The target was a bacterial CHY-type domain-containing protein.

Target sequence: MILGIETDVCGRCTHYHNENDIAALQCNQCKQYYACFKCHDQMCDHRFVPMNTENSKPVMCGKCKNFLTYEQYQQYKCPFCLASFNPRCALHKNIYFK

Starting minibinder sequence: GPTPIELIIMALRRRARGRIMTIYIVINQYNIITATLREIGSEESRRIIARIEPIKERLRIIAARLEAEVRRLDRLLGQ

The two are predicted to dock like this:
Amino acid sequence: MILGIETDVCGRCTHYHNENDIAALQCNQCKQYYACFKCHDQMCDHRFVPMNTENSKPVMCGKCKNFLTYEQYQQYKCPFCLASFNPRCALHKNIYFK
Amino acid sequence: GPTPIELIIMALRRRARGRIMTIYIVINQYNIITATLREIGSEESRRIIARIEPIKERLRIIAARLEAEVRRLDRLLGQ
Repeated sequence: MILGIETDVCGRCTHYHNENDIAALQCNQCKQYYACFKCHDQMCDHRFVPMNTENSKPVMCGKCKNFLTYEQYQQYKCPFCLASFNPRCALHKNIYFK
Repeated sequence: GPTPIELIIMALRRRARGRIMTIYIVINQYNIITATLREIGSEESRRIIARIEPIKERLRIIAARLEAEVRRLDRLLGQ
């Protein structure tokens, strides 16, 4: 389940609604997947906590709902359904990953 | 550390944020349902959408009031 503010079926939210804005991100504290960190921070009593890049699946593909490792996500293409992710999310790398 | 009154205000804020999350979980499920009904495109589907959209709007109004309450509680805590 992808949490967020006004999310569509693929996890696009009010903050990021381009066609490729379909990567949901896991908060390391609450372990839930959010459409973006802004959605998380509006809904939660804590700020988004970055996930480890090792031994984790910090990203969910909003199209096929499969969980991705950090290495899989860095290709900006889902290895399961081939949907593209927005590479501009790299501007927020330090929010999502450690 | 926080005074007893500050602890009460913090608990009220946490509760309001939890309610906001619950409301958006429901709105998002309705968004999925209405998106599916739009793809079907039948007259019955359109009638069901027309029944759901006011429910989503009432939920948005409640969420907005809770967001305002969070801001008020933030001000009481000097934040």

All the structures and outcomes described here were predicted by computation, and none was measured in an experiment.

## Mutant 1: Ile27Tyr

Ile27, on the binder's first helix, only grazed the target's Glu6. With Ile27Tyr, the modelled interaction got much weaker, and the starting design remained the reference, the best design so far. The mutant had no reliable binding pose. So little contact hardly explains that, though there may have been no room for a large ring.

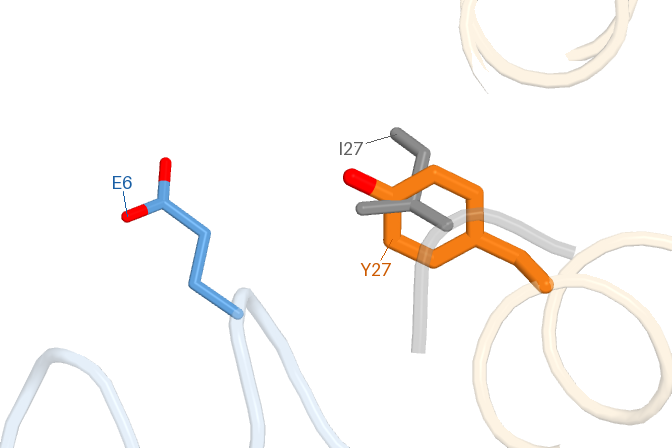
Ile27Tyr beside the target's Glu6, with the old side chain in gray, the new one in orange and the target residue in blue. Only one of the repeated predictions is pictured each time, with dashes for its possible hydrogen bonds; only those that persist from model to model count as bonds in the text.

## Mutant 2: Gln29Phe + Ile32Val + Arg60Glu

On the first helix, Gln29 brushed the target's Met1 and Ile32 rested on its Val9. From the second helix, Arg60 formed a salt bridge with the target's Glu6. The combination was predicted to be strongly deleterious. No convincing complex emerged. Placing a glutamate opposite Glu6 plausibly turned attraction into repulsion, but the other two mutations could have contributed.

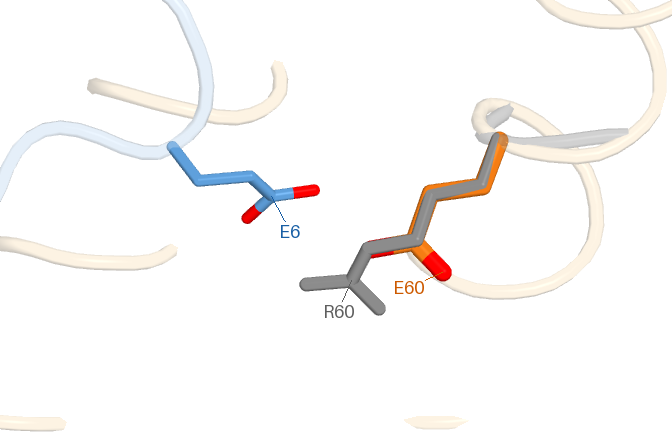
Arg60Glu and the target's Glu6, with the mutant laid onto the reference pose.

## Mutant 3: Tyr24Leu + Ile32Glu + Ala35Glu

Tyr24 lay against Ile5 and Glu6 in a target loop, Ile32 met Val9 in the same loop, and the binder's Ala35 had no consistent partner. Mutating all three was predicted to impair binding severely. The binder could not be placed with confidence, perhaps because it had lost a broad aromatic surface and brought a charge up to a hydrophobic valine.

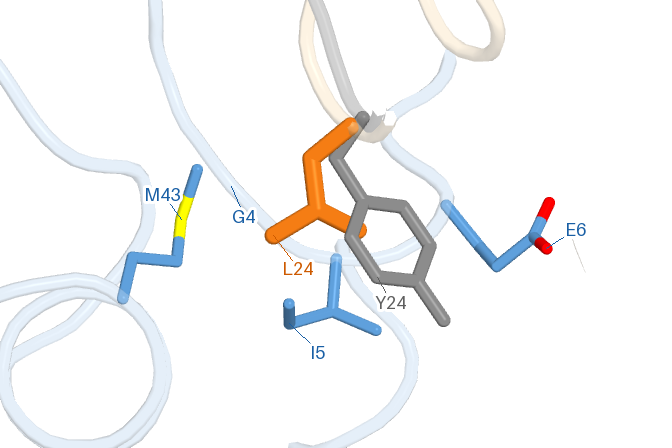
Tyr24Leu superimposed on the reference pose, with target residues Gly4, Ile5, Glu6 and Met43.

## Mutant 4: Arg17His

Arg17, earlier in the first helix, made only glancing contact with the target's Met43, Cys44 and Asp45, where a helix runs into a loop. Arg17His made the modelled interaction much stronger and became the reference.

The histidine packed against all three residues and hydrogen-bonded to the backbone of Met43 and Cys44. Its compact ring probably fitted closer to that backbone than arginine could. Elsewhere, the binder's Arg13 gained a hydrogen bond to the target's Asp45 backbone and Met21 reached the target's Leu3, while Arg60 lost its packing on the target's Glu6.

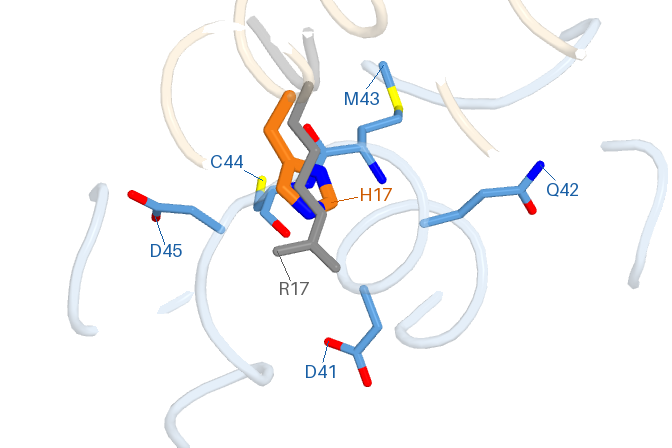
Arg17His alongside target residues Asp41 to Asp45.

## Mutant 5: Ile27Tyr

In the His17 reference, Ile27 still only skimmed the target's Glu6. Ile27Tyr was predicted to be very harmful here too. It again left no dependable pose, suggesting that better contacts at position 17 could not offset the cost of the ring.

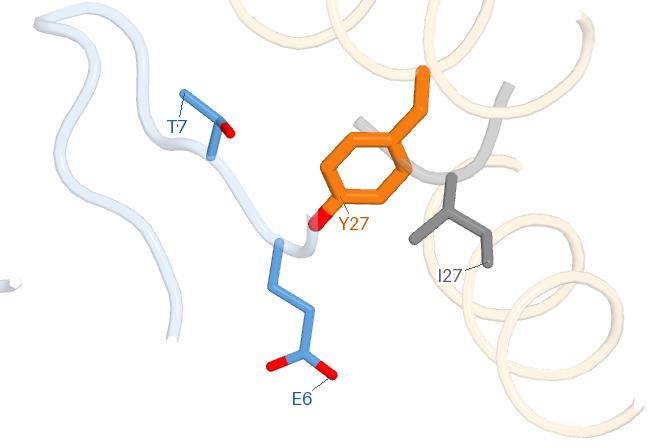
Ile27Tyr near the target's Glu6 and Thr7.

## Mutant 6: His17Lys + Met21Arg + Tyr24Asn

His17 held the target's backbone at Met43 and Cys44, Met21 touched the target's Leu3, Tyr34 and Met43, and Tyr24 covered its Ile5 and Glu6. With these three mutations, the modelled interaction got weaker.

Lys17 hydrogen-bonded to the target's backbone at Asp41, Gln42 and Cys44, and Arg21 bonded to its Tyr34 but left Leu3. Asn24 kept only the Ile5 contact, and the binder's Arg13 and Asn28 each lost a hydrogen bond. Reduced packing may have outweighed the new polar contacts.

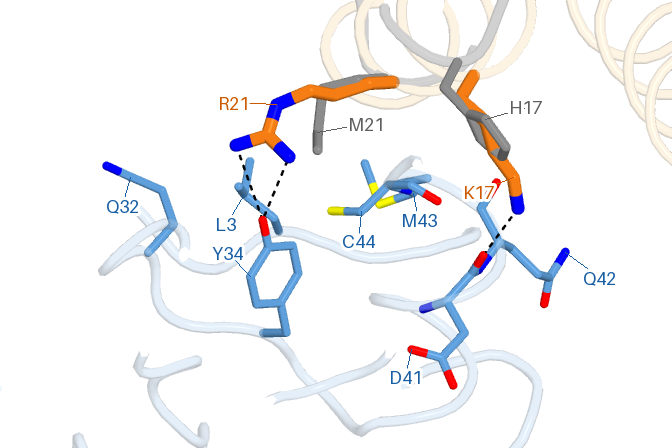
His17Lys + Met21Arg among target residues including Leu3, Tyr34 and Asp41 to Cys44.

## Mutant 7: Arg13Met + Ile20Tyr + Ile25Val

Arg13 bonded to the backbone of the target's Asp45, Ile20 lightly touched its Gln42 and Met43, and Ile25 leaned on its Leu3. This set was predicted to impair binding greatly. There was no trustworthy pose to inspect, but a lost hydrogen bond, crowding at position 20 and a shorter reach toward Leu3 were all possible causes.

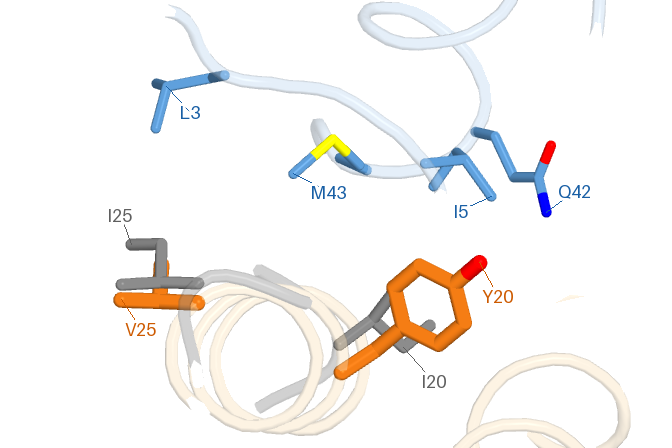
Ile20Tyr + Ile25Val overlaid on the reference pose, with the target's Leu3, Ile5, Gln42 and Met43.

## Mutant 8: Met21Arg + Tyr24Phe + Leu66Ala

Met21 sat against the target's Leu3, Tyr34 and Met43, and Tyr24 against its Ile5 and Glu6. Leu66, on the binder's second helix, made no lasting target contact. Together the mutations were predicted to be beneficial, and all three entered the reference.

Arg21 hydrogen-bonded to Tyr34 and stayed on Met43, Phe24 kept both of the tyrosine's contacts, and Ala66 remained off the interface. The ring at position 24 apparently did not need its hydroxyl, although the gain could not be assigned to any one mutation.

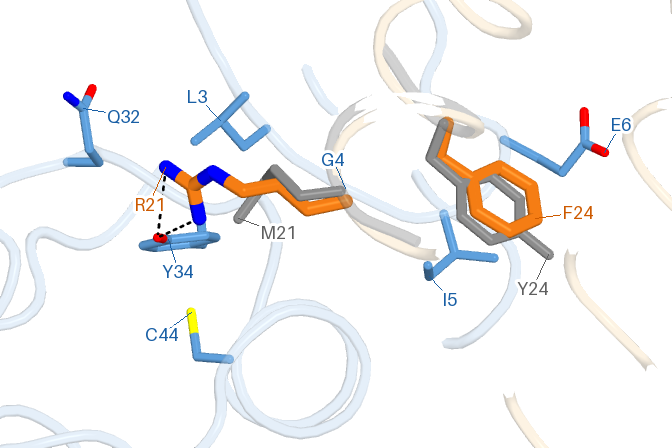
Met21Arg + Tyr24Phe with target residues including Leu3, Ile5, Glu6 and Tyr34.

## Mutant 9: Ile20Ala

The binder's Ile20 made only marginal contact with the target's Ile5, Gln42 and Met43. Trimming it to alanine made the modelled interaction far weaker. The mutant found no well-defined pose. Such light contacts do not account for this, but isoleucine may have filled space between the two target segments or supported the binder's own fold.

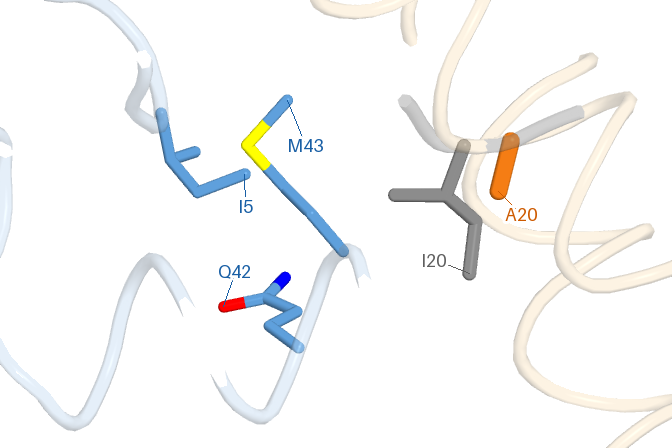
Ile20Ala with the target's Ile5, Gln42 and Met43.

## Mutant 10: His17Val + Phe24Leu + Asn31Lys

In this reference, His17 bonded to the target's backbone at Gln42 and Cys44, Phe24 lay on its Ile5 and Glu6, and Asn31 hydrogen-bonded to that same glutamate. The trio was predicted to be highly deleterious. Its placement on the target was uncertain. Valine cannot form side-chain hydrogen bonds and leucine lacks a flat ring, so two anchors may have loosened at once.

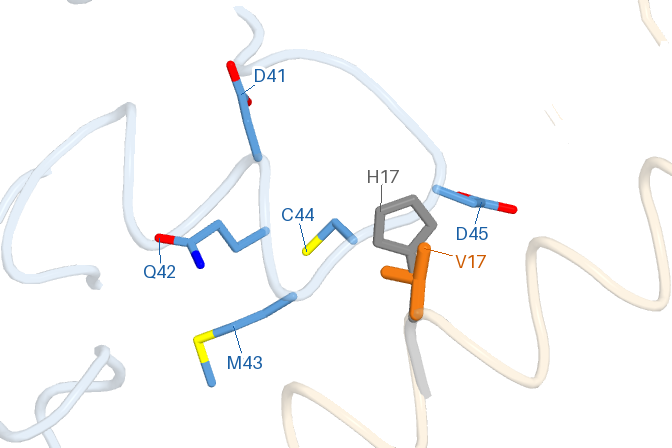
His17Val laid onto the reference pose, beside target residues Asp41 to Asp45.

## Mutant 11: Arg21Leu + Phe24Arg + Arg60Lys

Arg21 engaged the target's Tyr34 and Met43, Phe24 covered its Ile5 and Glu6, and Arg60 paired with the charge of Glu6. The modelled interaction weakened sharply when all three changed. No credible pose remained. Leucine could not keep the bond to Tyr34, and a charged, flexible arginine was probably a poor substitute for the ring on Ile5.

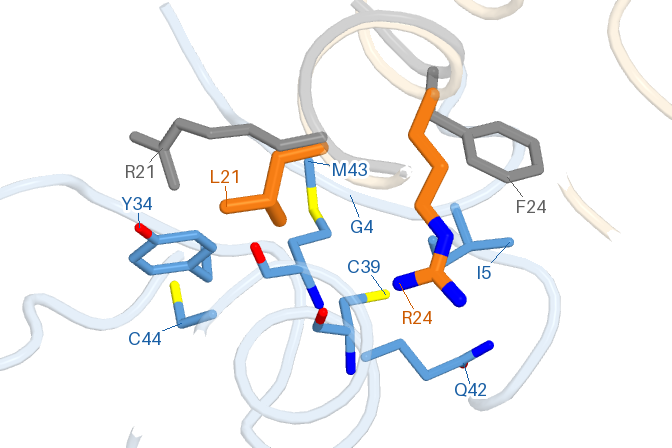
Arg21Leu + Phe24Arg superimposed on the reference pose, with target residues including Ile5, Tyr34 and Met43.

## Mutant 12: Ile27Thr

Ile27 was still at the edge of contact with the target's Glu6. Threonine, smaller and more polar, was predicted to be very harmful in its place. The complex could not be modelled reliably. Since both larger and smaller replacements fared badly, bulk alone was not the explanation, and isoleucine's particular hydrophobic shape may have mattered.

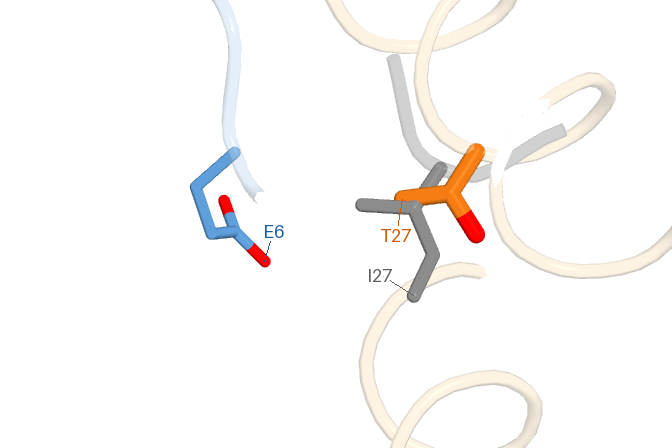
Ile27Thr next to the target's Glu6.

## Mutant 13: His17Lys + Phe24His + Val26Pro

His17 bonded to the target's Gln42 and Cys44 backbone, Phe24 rested on its Ile5 and Glu6, and the binder's Val26 had no regular target partner. These mutations were predicted to impair binding heavily.

Lys17 bonded to the target's Asp41 and Cys44 backbone, His24 touched only Ile5, and Pro26 gained no contact. The binder's Arg13, Ile25 and Glu67 lost their links to the target's Asp45, Leu3 and Gln42, respectively. Such scattered losses would fit a proline distorting the first helix, though its effect was not isolated.

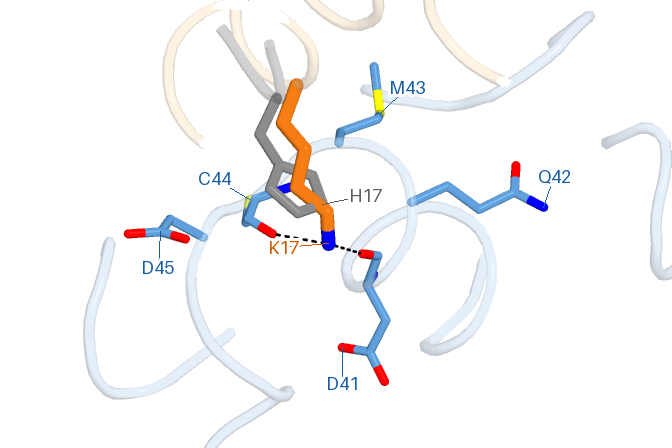
His17Lys facing target residues Asp41 to Asp45.

## Mutant 14: His17Lys + Arg21Met + Asn31Lys

All three old residues made hydrogen bonds to the target: His17 to the Gln42 and Cys44 backbone, Arg21 to Tyr34, and Asn31 to Glu6. The combination was predicted to improve binding and was carried forward as the reference.

Lys17 bonded to the target's backbone at Asp41, Gln42 and Cys44 and packed along Gln42 to Asp45. The restored Met21 touched the target's Leu3 and Met43, and Lys31 lay along its Glu6, Thr7 and Asp8. The binder's Arg13 and Asn28 each gave up a hydrogen bond. Lysine's positive tip suits both backbone carbonyls and an acidic loop, which may explain the joint gain.

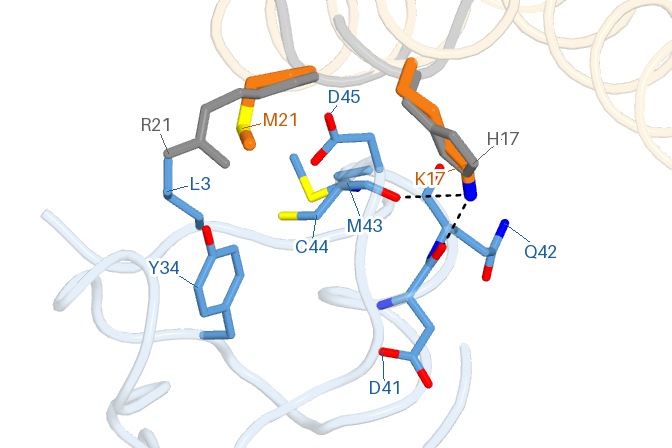
His17Lys + Arg21Met with the target's Leu3, Tyr34 and Asp41 to Asp45.

## Mutant 15: Arg13Phe + Lys17Tyr + Ile25Phe

Arg13 now only brushed the target's Asp45, Lys17 held the neighboring target backbone, and Ile25 met the target's Leu3. With aromatic residues at all three sites, the modelled interaction got much weaker. No clear pose was found. Tyrosine probably could not reproduce lysine's hydrogen bonds, and the added rings may have crowded the interface.

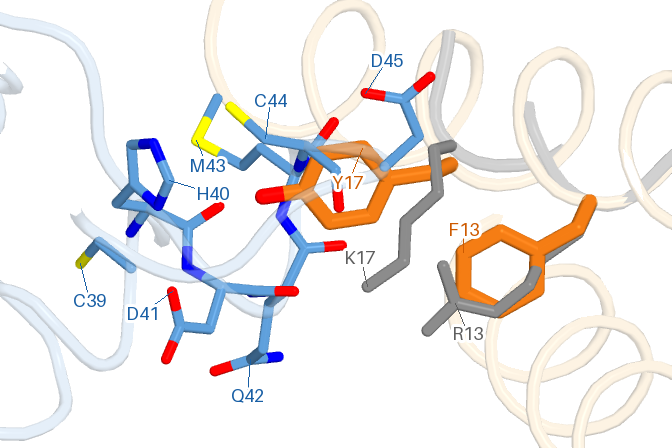
Arg13Phe + Lys17Tyr overlaid on the reference pose, with target residues Cys39 to Asp45.

## Mutant 16: Arg14Leu + Lys31Ala + Arg60Ala

Arg14 and Arg60 formed salt bridges with the target's Asp45 and Glu6, respectively, while Lys31 ran along its Glu6 to Asp8. Replacing them was predicted to be severely deleterious. The binder had no settled position, plausibly because three positive charges facing acidic patches had disappeared together.

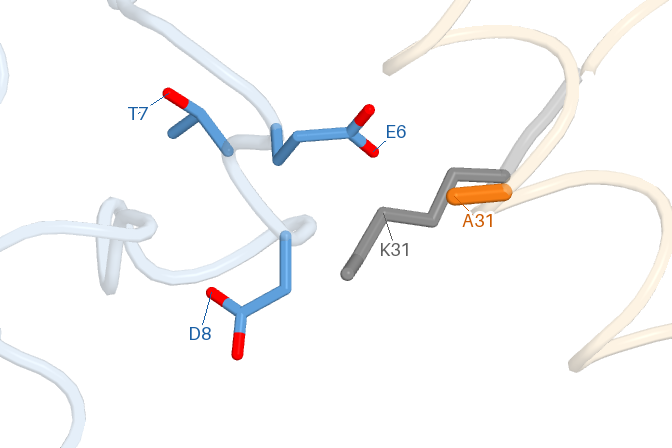
Lys31Ala laid onto the reference pose, beside the target's Glu6, Thr7 and Asp8.

## Mutant 17: Arg14Ile + Ile32Pro + Glu67Gln

Arg14 paired with the target's Asp45, Ile32 sat on its Val9, and Glu67 reached from the second helix to hydrogen-bond with the target's Gln42. This mutant was predicted to impair binding drastically. Without a reliable pose the cause stayed open, but the lost salt bridge and a proline within the helix seemed likelier than the milder glutamine substitution.

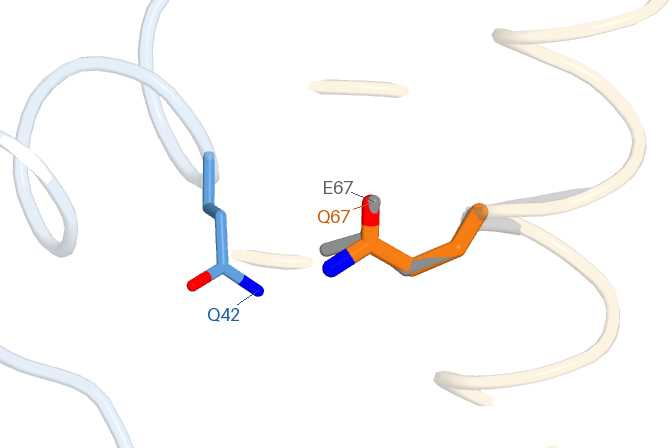
Glu67Gln superimposed on the reference pose, with the target's Gln42.

## Mutant 18: Arg13Lys + Lys17Arg + Ile20Val

Arg13 grazed the target's Asp45, Lys17 bonded to its Asp41, Gln42 and Cys44 backbone, and Ile20 now packed against its Met43. These conservative substitutions made the modelled interaction far weaker.

Lys13 had no stable contact, Arg17 merely skimmed the target's Asp41 to Asp45, and Val20 left Met43, only brushing the target's Ile5 and Gln42. The binder's Met21 and Lys31 also lost the target's Leu3 and Asp8, respectively. Arginine had sat just as loosely at position 17 in the starting design, suggesting that positive charge alone was not enough there.

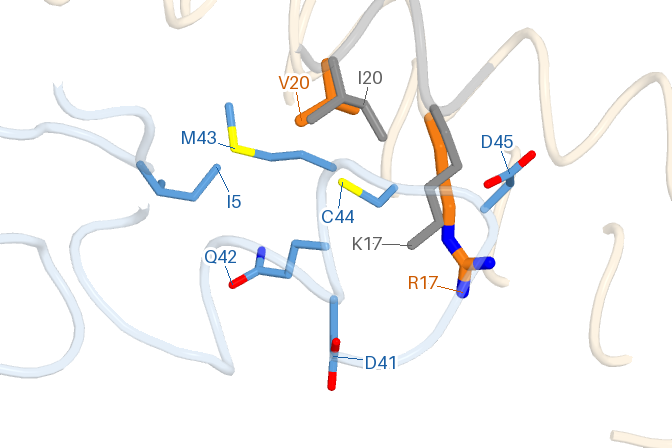
Lys17Arg + Ile20Val with the target's Ile5 and Asp41 to Asp45.

## What the predictions favored

The best design was mutant 14, which differed from the start by Arg17Lys + Tyr24Phe + Asn31Lys + Leu66Ala. Its modelled interaction was much stronger than the starting design's, and its interface was predicted with confidence.

Final sequence: GPTPIELIIMALRRRAKGRIMTIFIVINQYKIITATLREIGSEESRRIIARIEPIKERLRIIAARAEAEVRRLDRLLGQ

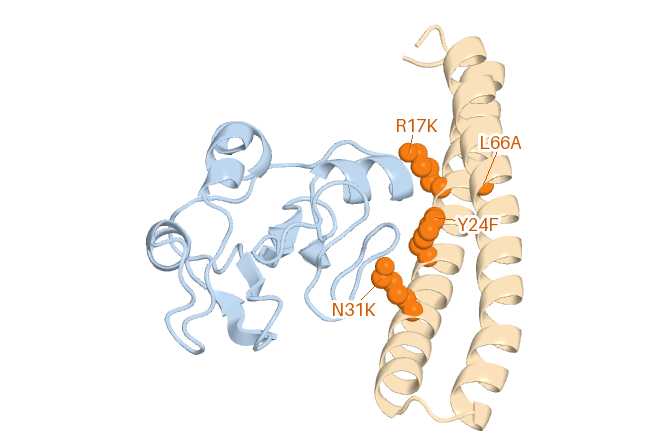
The whole final complex, with the target in pale blue, the binder in pale orange and side chains that differ from the start as orange spheres.

The predictions favored a first helix that bridged two target segments. Against the target's Asp41 to Asp45, binder position 17 needed a side chain that fitted closely and hydrogen-bonded to the backbone, as histidine and lysine did. Against the target's Leu3 to Val9, the favored binder had phenylalanine or tyrosine at position 24, Asn28 bonding to the loop backbone, and Lys31 lying alongside.

Hydrophobic binder residues supplied further packing, with Ile20, Met21 and Ile25 covering the target's Met43 and Leu3, and Ile32 on its Val9. Arginine was also workable at position 21. Around them, Arg14 and Arg60 matched the target's acidic Asp45 and Glu6, and Glu67 bonded to its Gln42.

The clearest changes to avoid were Ile20Ala, Ile27Tyr and Ile27Thr, each predicted to be very harmful alone despite little target contact. Less directly, the combined mutations argued against prolines in the first helix, small or polar replacements for the ring at position 24, and removing the positive charges that faced the target's acidic residues.